Shaping a nanobody against a Sutterella methyltransferase

The surface this nanobody covers is built from several helices, some strand and a loop, and it mixes alanines and leucines with histidines and acidic side chains. It belongs to methylated-DNA--[protein]-cysteine S-methyltransferase from Sutterella.

Target sequence: MPLILSLKKAAAAGISLRFIHVPLGEGLPLALRCWMLTADADGILGLSSVYSQGCMADEAAGTLLASQPKPASAAGEAYLAAAADRLHAWWAGDGSALNDADKLFSKQLPGTDFEKSVWAAARRVQPGSCASYGDIAGVIGVPRGAQAVGNALRRNPVLLMTPCHRVLPASAA

Starting nanobody: QLQLVESGGGLVQAGGSMRLSCAASRNIADYAMGWHRQAPGKQRELVAKIIYRHTYYADSVKGRFTISRDNTKNTVYLQMNSLKVEDTAVYYCAAQSETSPRIYWGQGTQVTVSS

Modelled complex:
């Protein structure tokens, strides 16, 4: 079930949402142009592509962007604004704008200790560089764990700010 | 519906300066604004954009060009200094709000830099 269809339930749970389109992002695939950012009162809970919800065309994304929900809390709104400002800087070409963006993450983010170590290692991959799943597994001390690393990266709740797109399976290298 | 009209282009000597303007038909405070250019035989390229308070410049123009906006006049500007012959192109204004996938384009204004 797409998270974007439960706006009233998110508000009742204290979760604030914001839909953001990448400004002047021509050349990006449609799936990378529209994003949903979520926060609770303690920080950012998620960043995901609206298109990856499986039901979005450009027209449907435009409808969601026009129908911004009210924030569930002032604290959540402040986290959304801070994260959006970093995203705006990053989309404007500041390659460092998402460095340390994990300072905005809510402590309520789900994840096992292993998943969190994978995501932390992924955040160390610099812009313009890439790593393999095996490279990450080695760095976190689980040298035969490449498949488990791949699984953890697919569960990344905060895309872009945890840059799993810089970590590739060995067959893609 | 947002309409964009560029002006200020023309012929200029290398090393000279020129300021382009882009007048919008409505309030642009919530829009990201950009300037693109297309030289003969080349693909259109982003030159500069401004997303709220954040600016971007292509490496080829960094330090020479400045994008700015005046929201009270619904106008965005491109100040071009130290112009080079390779800056010769048609310059286009673009606008996009973060709440719509639609990009609005102007018709373009020719800038020609002579040696």
């Amino acid at each position: 079930m797409p998270l974007i269809l439960s706006l009233k339930k998110a508000a009742a749970a204290g979760i604030s949402l914001r839909f953001i389109h990448v400004p002047l992002g021509e050349g990006l695939p449609l799936a990378l142009r529209c994003w949903m950012l979520t926060a609770d009162a303690d920080g950012i809970l998620g960043l995901s592509s609206v298109y990856s919800q499986g039901c979005m065309a450009d027209e449907a994304a435009g409808t969601l962007l026009a129908s911004q929900p009210k924030p569930a809390s002032a604290a959540g709104e402040a986290y959304l604004a801070a994260a959006a400002d970093r995203l705006h800087a990053w989309w404007a070409g500041d390659g460092s704008a998402l460095n340390d963006a994990d300072k905005l993450f809510s402590k309520q983010l789900p994840g096992t200790d292993f998943e969190k170590s994978v995501w932390a290692a992924a955040r160390r991959v610099q812009p313009g560089s890439c790593a393999s799943y095996g490279d990450i597994a080695g760095v976190i001390g689980v040298p035969r764990g490449a498949q488990a690393v791949g699984n953890a990266l697919r569960r990344n709740p905060v895309l872009l700010m945890t840059p799993c797109h810089r970590v590739l399976p060995a067959s893609a290298a | 519906q947002l309409q964009l009209v560029e002006s200020g282009g023309g012929l200029v000597q290398a090393g000279g300066s020129m300021r382009l303007s882009c007048a919008a038909s409505r309030n642009i405070a919530d829009y990201a604004m950009g300037w693109h250019r297309q030289a003969p035989g080349k693909q259109r390229e982003l030159v500069a954009k401004i997303i709220y308070r954040h600016t971007y410049y292509a490496d080829s123009v960094k330090g020479r060009f400045t994008i700015s906006r005046d929201n009270t006049k619904n106008t965005v500007y491109l100040q071009m200094n130290s112009l080079k012959v390779e800056d010769t192109a048609v310059y286009y204004c673009a606008a996009q709000s973060e709440t719509s996938p639609r990009i609005y384009w102007g018709q373009g204004t020719q800038v020609t830099v002579s040696s």

All structures here are computed, and every effect on binding is a judgment drawn from a modelled interface rather than a measurement. Residues are numbered sequentially along each chain, not by an antibody scheme. Edits are always to the nanobody, and each mutant is built on the running best and compared with it.

What does P101F do? Binder Pro101 sits in CDR3, the third binding loop. Its contacts are unknown, because the starting design has no reliable placement on the target.

Prediction: Computed binding goes up, and this mutant becomes the running best. Phe101 nestles among target His21, Leu30, Cys34, Asp58, Ala61 and Leu65. A large nonpolar ring probably anchors the loop in this partly hydrophobic pocket.

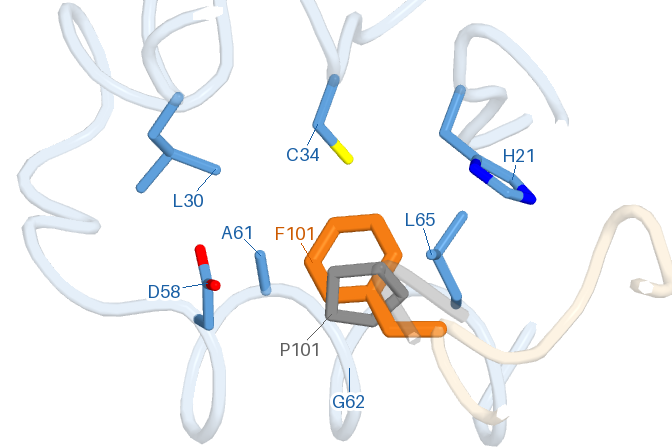
P101F, with the old side chain gray, the new one orange and target residues, including His21, Leu30 and Leu65, blue. Throughout, dashed lines are the polar contacts of just the one model drawn; the text counts only contacts that most of the models share.

How does A94Y fare? Binder Ala94, at the base of CDR3, only grazes target Leu24.

Prediction: The mutant is predicted to bind far worse and cannot be placed with confidence. There may be too little room for a tyrosine here.

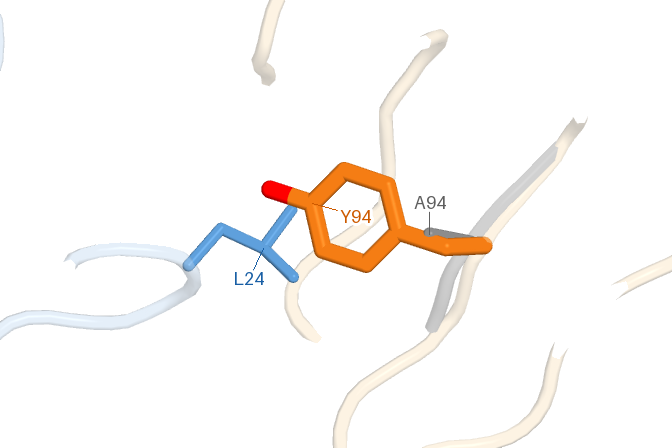
A94Y laid onto the earlier pose, beside target Leu24.

What about F101H? It gives the binder a smaller, polar ring where Phe101 meets the target pocket around Leu30, Cys34 and Leu65.

Prediction: Predicted binding is reduced, so Phe101 stays. His101 hydrogen bonds to target His21 and the backbone of Asp58 and Gly62, but no longer packs against Leu30 or Cys34. Further hydrogen bonds appear elsewhere, yet they seem not to repay the lost hydrophobic contact.

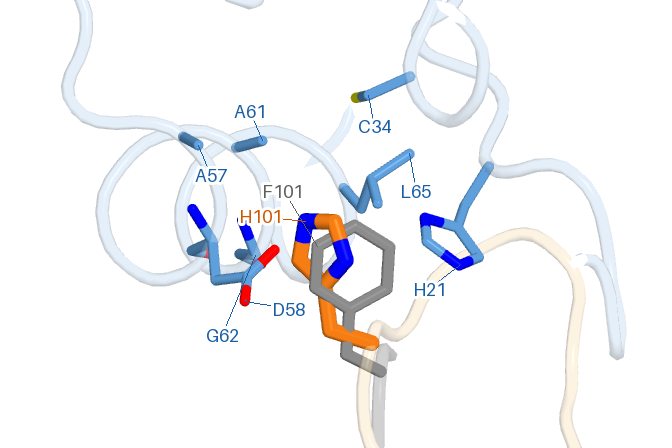
F101H among target His21, Asp58, Gly62 and Leu65.

What happens with I51V and H54Y together in CDR2? Binder Ile51 rests on target Pro23 and His88, while binder His54 hydrogen bonds to target Asp85 and lies against His88 and Ala89.

Prediction: Computed binding goes down sharply, and the pair is dropped. No dependable pose emerges, so contacts cannot explain the loss or assign it to either edit.

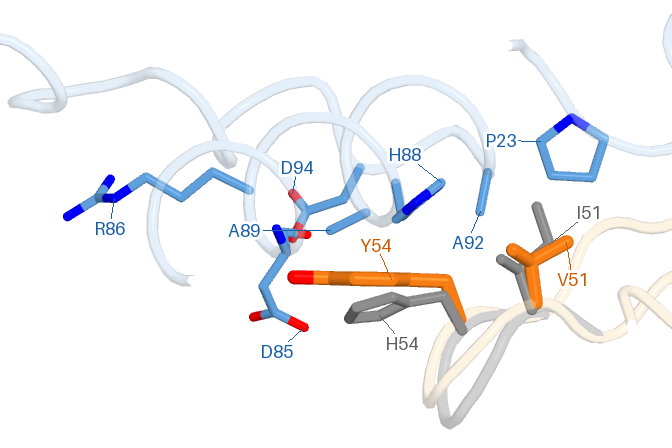
I51V and H54Y laid onto the earlier pose, near target Pro23, Asp85, His88 and Ala89.

What if I51V is paired with Y52R? Binder Ile51 touches target Pro23 and His88, and its CDR2 neighbor Tyr52 leans on that same histidine.

Prediction: The pair is predicted to improve binding, and both edits join the running best. Val51 and Arg52 keep the old contacts, Arg52 adds a salt bridge to target Asp85, and binder Phe101 picks up target Gly62. The bridge plausibly outweighs repulsion from nearby target Arg18, although neither edit is tested alone.

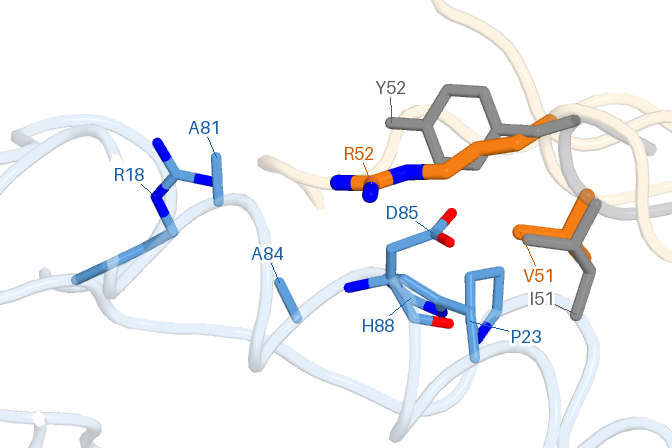
I51V and Y52R with target Arg18, Pro23, Asp85 and His88.

How do R52K and I103W perform? Binder Arg52 pairs with target Asp85 and touches His88, while binder Ile103, in CDR3, packs against target Leu24.

Prediction: Predicted binding is greatly reduced, with no trustworthy pose. Lysine keeps the charge but lacks arginine's flat, forked tip, and tryptophan may crowd target Leu24. Either could be responsible.

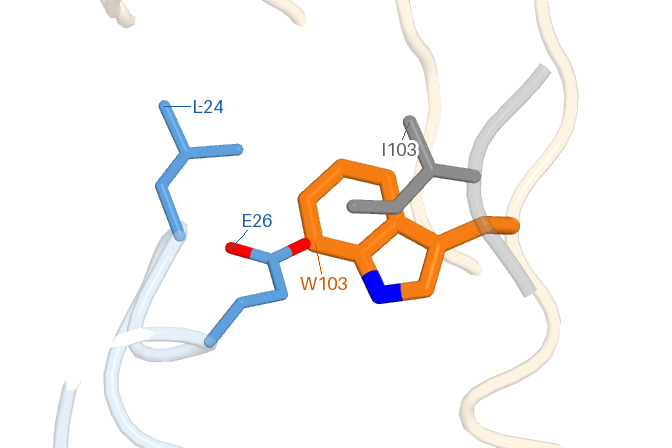
I103W beside target Leu24 and Glu26.

What follows from Y56E and E98G? Binder Tyr56 in CDR2 touches target Ala92. Binder Glu98 in CDR3 lies on target His88 and hydrogen bonds through its own backbone to target His21.

Prediction: The mutant is predicted to bind much worse, and its placement becomes uncertain. Glycine might loosen CDR3, or the new glutamate might suit the target's alanine poorly.

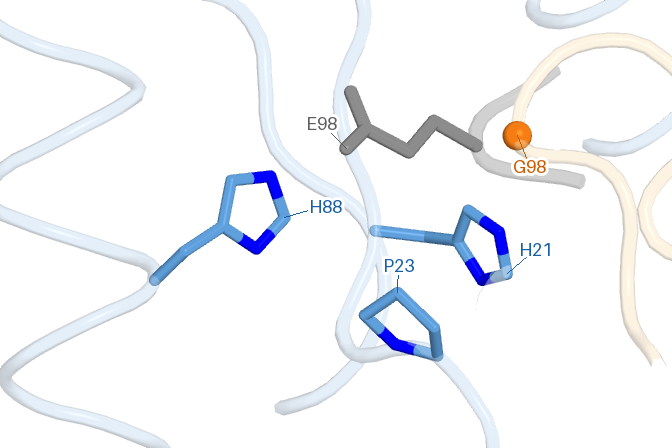
E98G laid onto the earlier pose, with target His21, Pro23 and His88.

What do H54Y and S97P do together? Binder His54 contacts target Asp85, His88 and Ala89, and the backbone of binder Ser97, in CDR3, hydrogen bonds to target His21.

Prediction: Predicted binding is improved, and both edits are carried forward. Tyr54 keeps the histidine's contacts and adds packing against target Asp85, Pro97 preserves the backbone bond, and binder His36 gains contact with target Leu24. A broader ring or a stiffer CDR3 could explain the gain. Val51 and Tyr54 fared badly together earlier, so their effect apparently depends on the surrounding sequence.

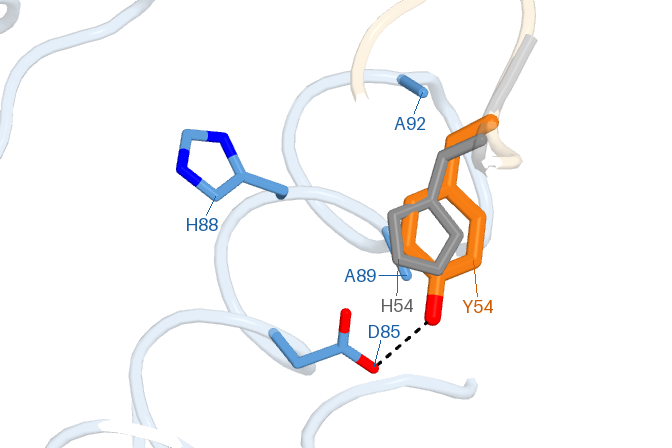
H54Y with target Asp85, His88, Ala89 and Ala92.

What is the effect of G34W? Binder Gly34, in CDR1, has no side chain and just brushes target Leu24.

Prediction: Computed binding goes down steeply, and no convincing pose remains. The space beside target Leu24 probably cannot take the added ring.

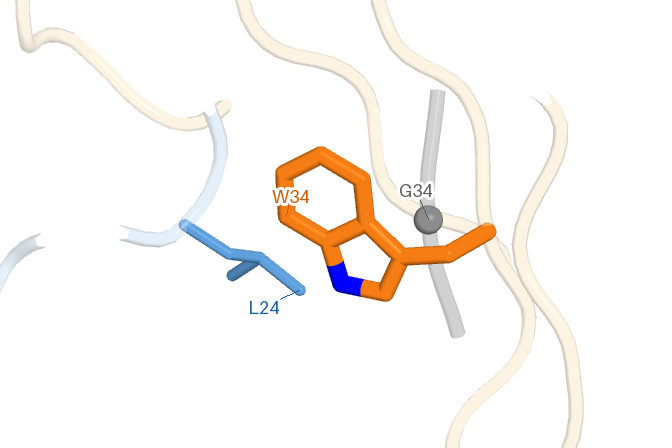
G34W next to target Leu24.

And G34L? This puts an aliphatic side chain where binder Gly34 skims target Leu24.

Prediction: This edit is also predicted to impair binding severely. Leu34 does pack against target Leu24, but binder His36, in the framework, loses both that leucine and its hydrogen bond to target Glu26. Binder Ala32 also slides from target Pro23 to Leu24. The new contact seems to displace more useful ones.

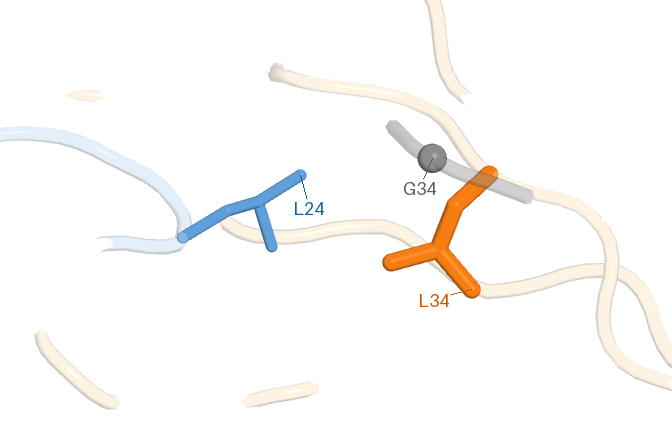
G34L next to target Leu24.

What comes of V51I and Y54H, which restore two starting residues? Binder Val51 touches target Pro23 and His88, while binder Tyr54 covers target Asp85, His88 and Ala89.

Prediction: The mutant is predicted to bind far worse. Ile51 adds target Ala92, but His54 keeps only Ala89. Binder Arg52 comes off target His88, and binder His36 off target Leu24. The pair appears to loosen CDR2's hold on the helix.

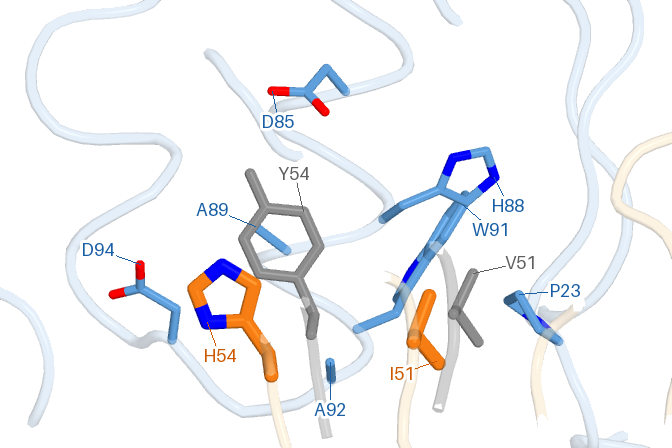
V51I and Y54H with target Pro23, Asp85, His88, Ala89 and Ala92.

How about G34A with R52Y? Binder Gly34 lies at the edge of target Leu24, and binder Arg52 engages target Asp85 and His88.

Prediction: Predicted binding is strongly reduced. Tyr52 still meets target His88 but cannot form the salt bridge. Ala34 hardly reaches target Leu24, yet binder His36 again loses target Leu24 and Glu26. Both losses may contribute.

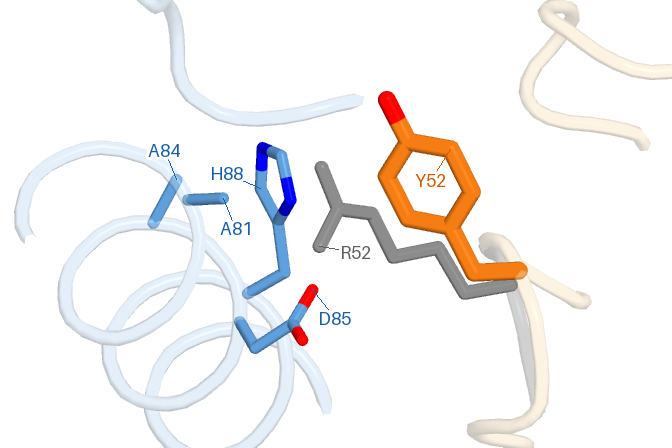
R52Y with target Ala81, Ala84, Asp85 and His88.

What do T99N and F101P do to CDR3? Binder Thr99 lightly contacts target His21, Leu65, Ala66 and Gln68, while binder Phe101 fills the target pocket by Leu30 and Cys34.

Prediction: Computed binding goes down. Asn99 only grazes target His21, Pro101 reaches just Leu65 and Ala66, and binder Val51 leaves target Pro23 and His88. The vacated pocket is a likely cause, in line with the earlier single edits at position 101.

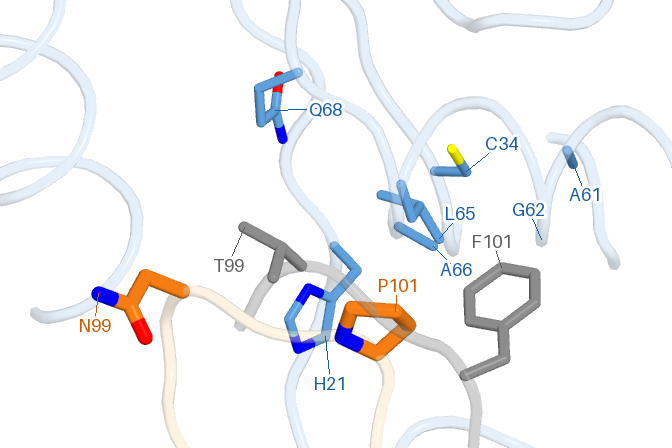
T99N and F101P with target His21, Cys34, Leu65 and Ala66.

How does R52H fare alongside I103W? Binder Arg52 bridges to target Asp85 and rests on His88, and binder Ile103 sits against target Leu24.

Prediction: The pair is predicted to impair binding heavily, leaving no reliable pose. Histidine, shorter and mostly neutral, may miss the salt bridge, but the tryptophan shared with the lysine mutant is equally suspect.

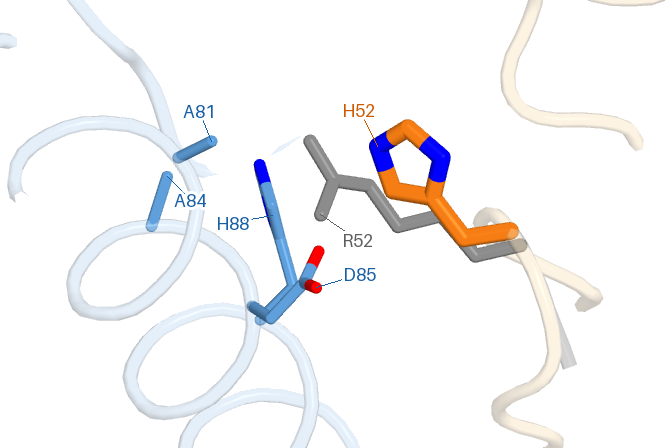
R52H with target Ala81, Ala84, Asp85 and His88.

What happens with Y56W and E98T? Binder Tyr56 now only brushes target Ala92, while binder Glu98 contacts target His21 and His88.

Prediction: The mutant is predicted to bind much worse. Thr98 keeps both contacts, but Trp56 finds no stable partner. Binder Arg53 loses its salt bridge to target Asp85, binder Tyr54 leaves target His88, and binder His36 leaves target Leu24. The damage may therefore be indirect.

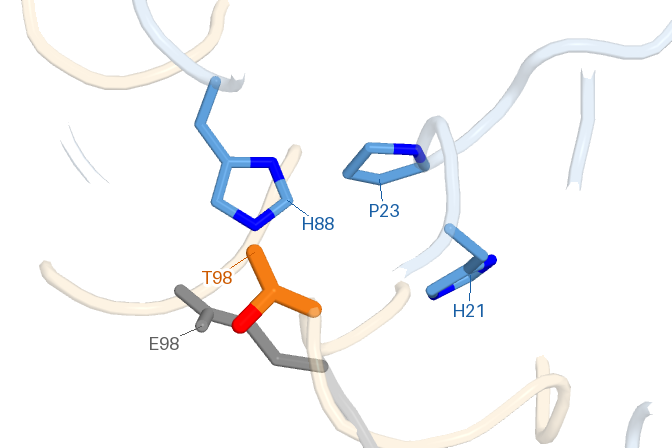
E98T with target His21, Pro23 and His88.

What about G34R with A94S? Binder Gly34 and Ala94 each make only glancing contact with target Leu24.

Prediction: Predicted binding is reduced, and the nanobody shifts on the target. Arg34 packs against target Leu24 and forms a salt bridge with Glu26, while binder His36 loses both and Ser94 makes no lasting contact. The bridge may partly compensate, which would explain a milder loss than in the other Gly34 mutants.

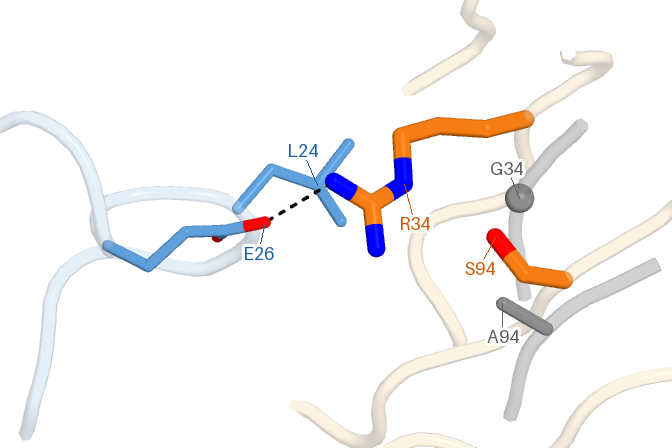
G34R and A94S with target Leu24 and Glu26.

What do A32Q and F101Y do? Binder Ala32, in CDR1, rests on target Pro23, and binder Phe101 occupies the pocket lined by target Leu30, Cys34 and Leu65.

Prediction: Computed binding goes down a long way, and the nanobody cannot be positioned with confidence. Burying tyrosine's hydroxyl may be costly, or glutamine may crowd target Pro23.

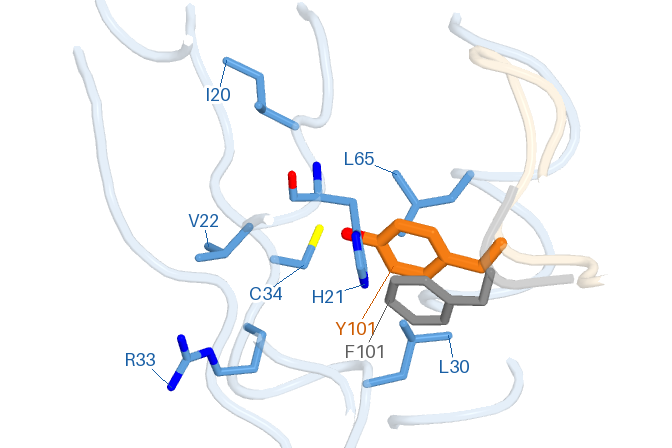
F101Y among target His21, Leu30, Arg33, Cys34 and Leu65.

The best design overall carries I51V, Y52R, H54Y, S97P and P101F. It is predicted to bind far better than the start, with moderate confidence in its modelled interface.

Final nanobody: QLQLVESGGGLVQAGGSMRLSCAASRNIADYAMGWHRQAPGKQRELVAKIVRRYTYYADSVKGRFTISRDNTKNTVYLQMNSLKVEDTAVYYCAAQPETSFRIYWGQGTQVTVSS

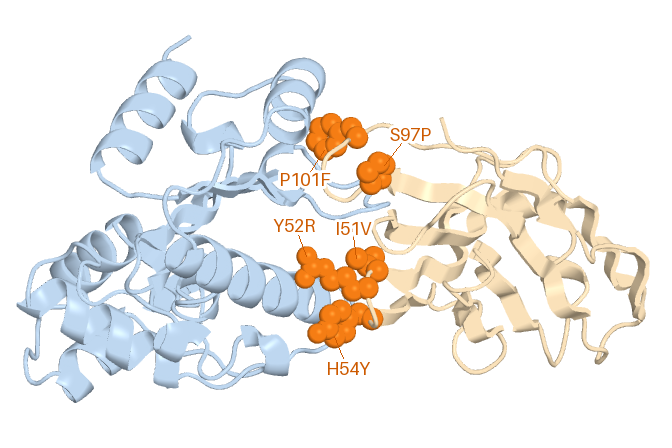
The final complex, with the target pale blue, the binder pale orange and side chains that differ from the start as orange spheres.

The predictions favor a binder that holds three neighboring patches. The target pocket around Leu30, Cys34 and Leu65 prefers a nonpolar aromatic ring at binder position 101, where phenylalanine outperforms histidine and proline. Beside it, the backbone of binder Pro97, Glu98 and Ser100 hydrogen bonds to target His21.

On the target helix bearing Asp85 and His88, they favor positive charge with close packing. Binder Arg52 and Arg53 supply salt bridges, flanked by a compact Val51 and an aromatic Tyr54. The evidence here comes from paired edits, so these residues are best kept as a set.

At the target loop of Pro23, Leu24 and Glu26, they favor leaving room for binder Ala32, His36, Lys49, Gln96 and Ile103 to make their contacts. That means keeping glycine at binder position 34 and a small residue at 94, treating tryptophan at 103 with caution, and avoiding new contacts that push existing ones aside.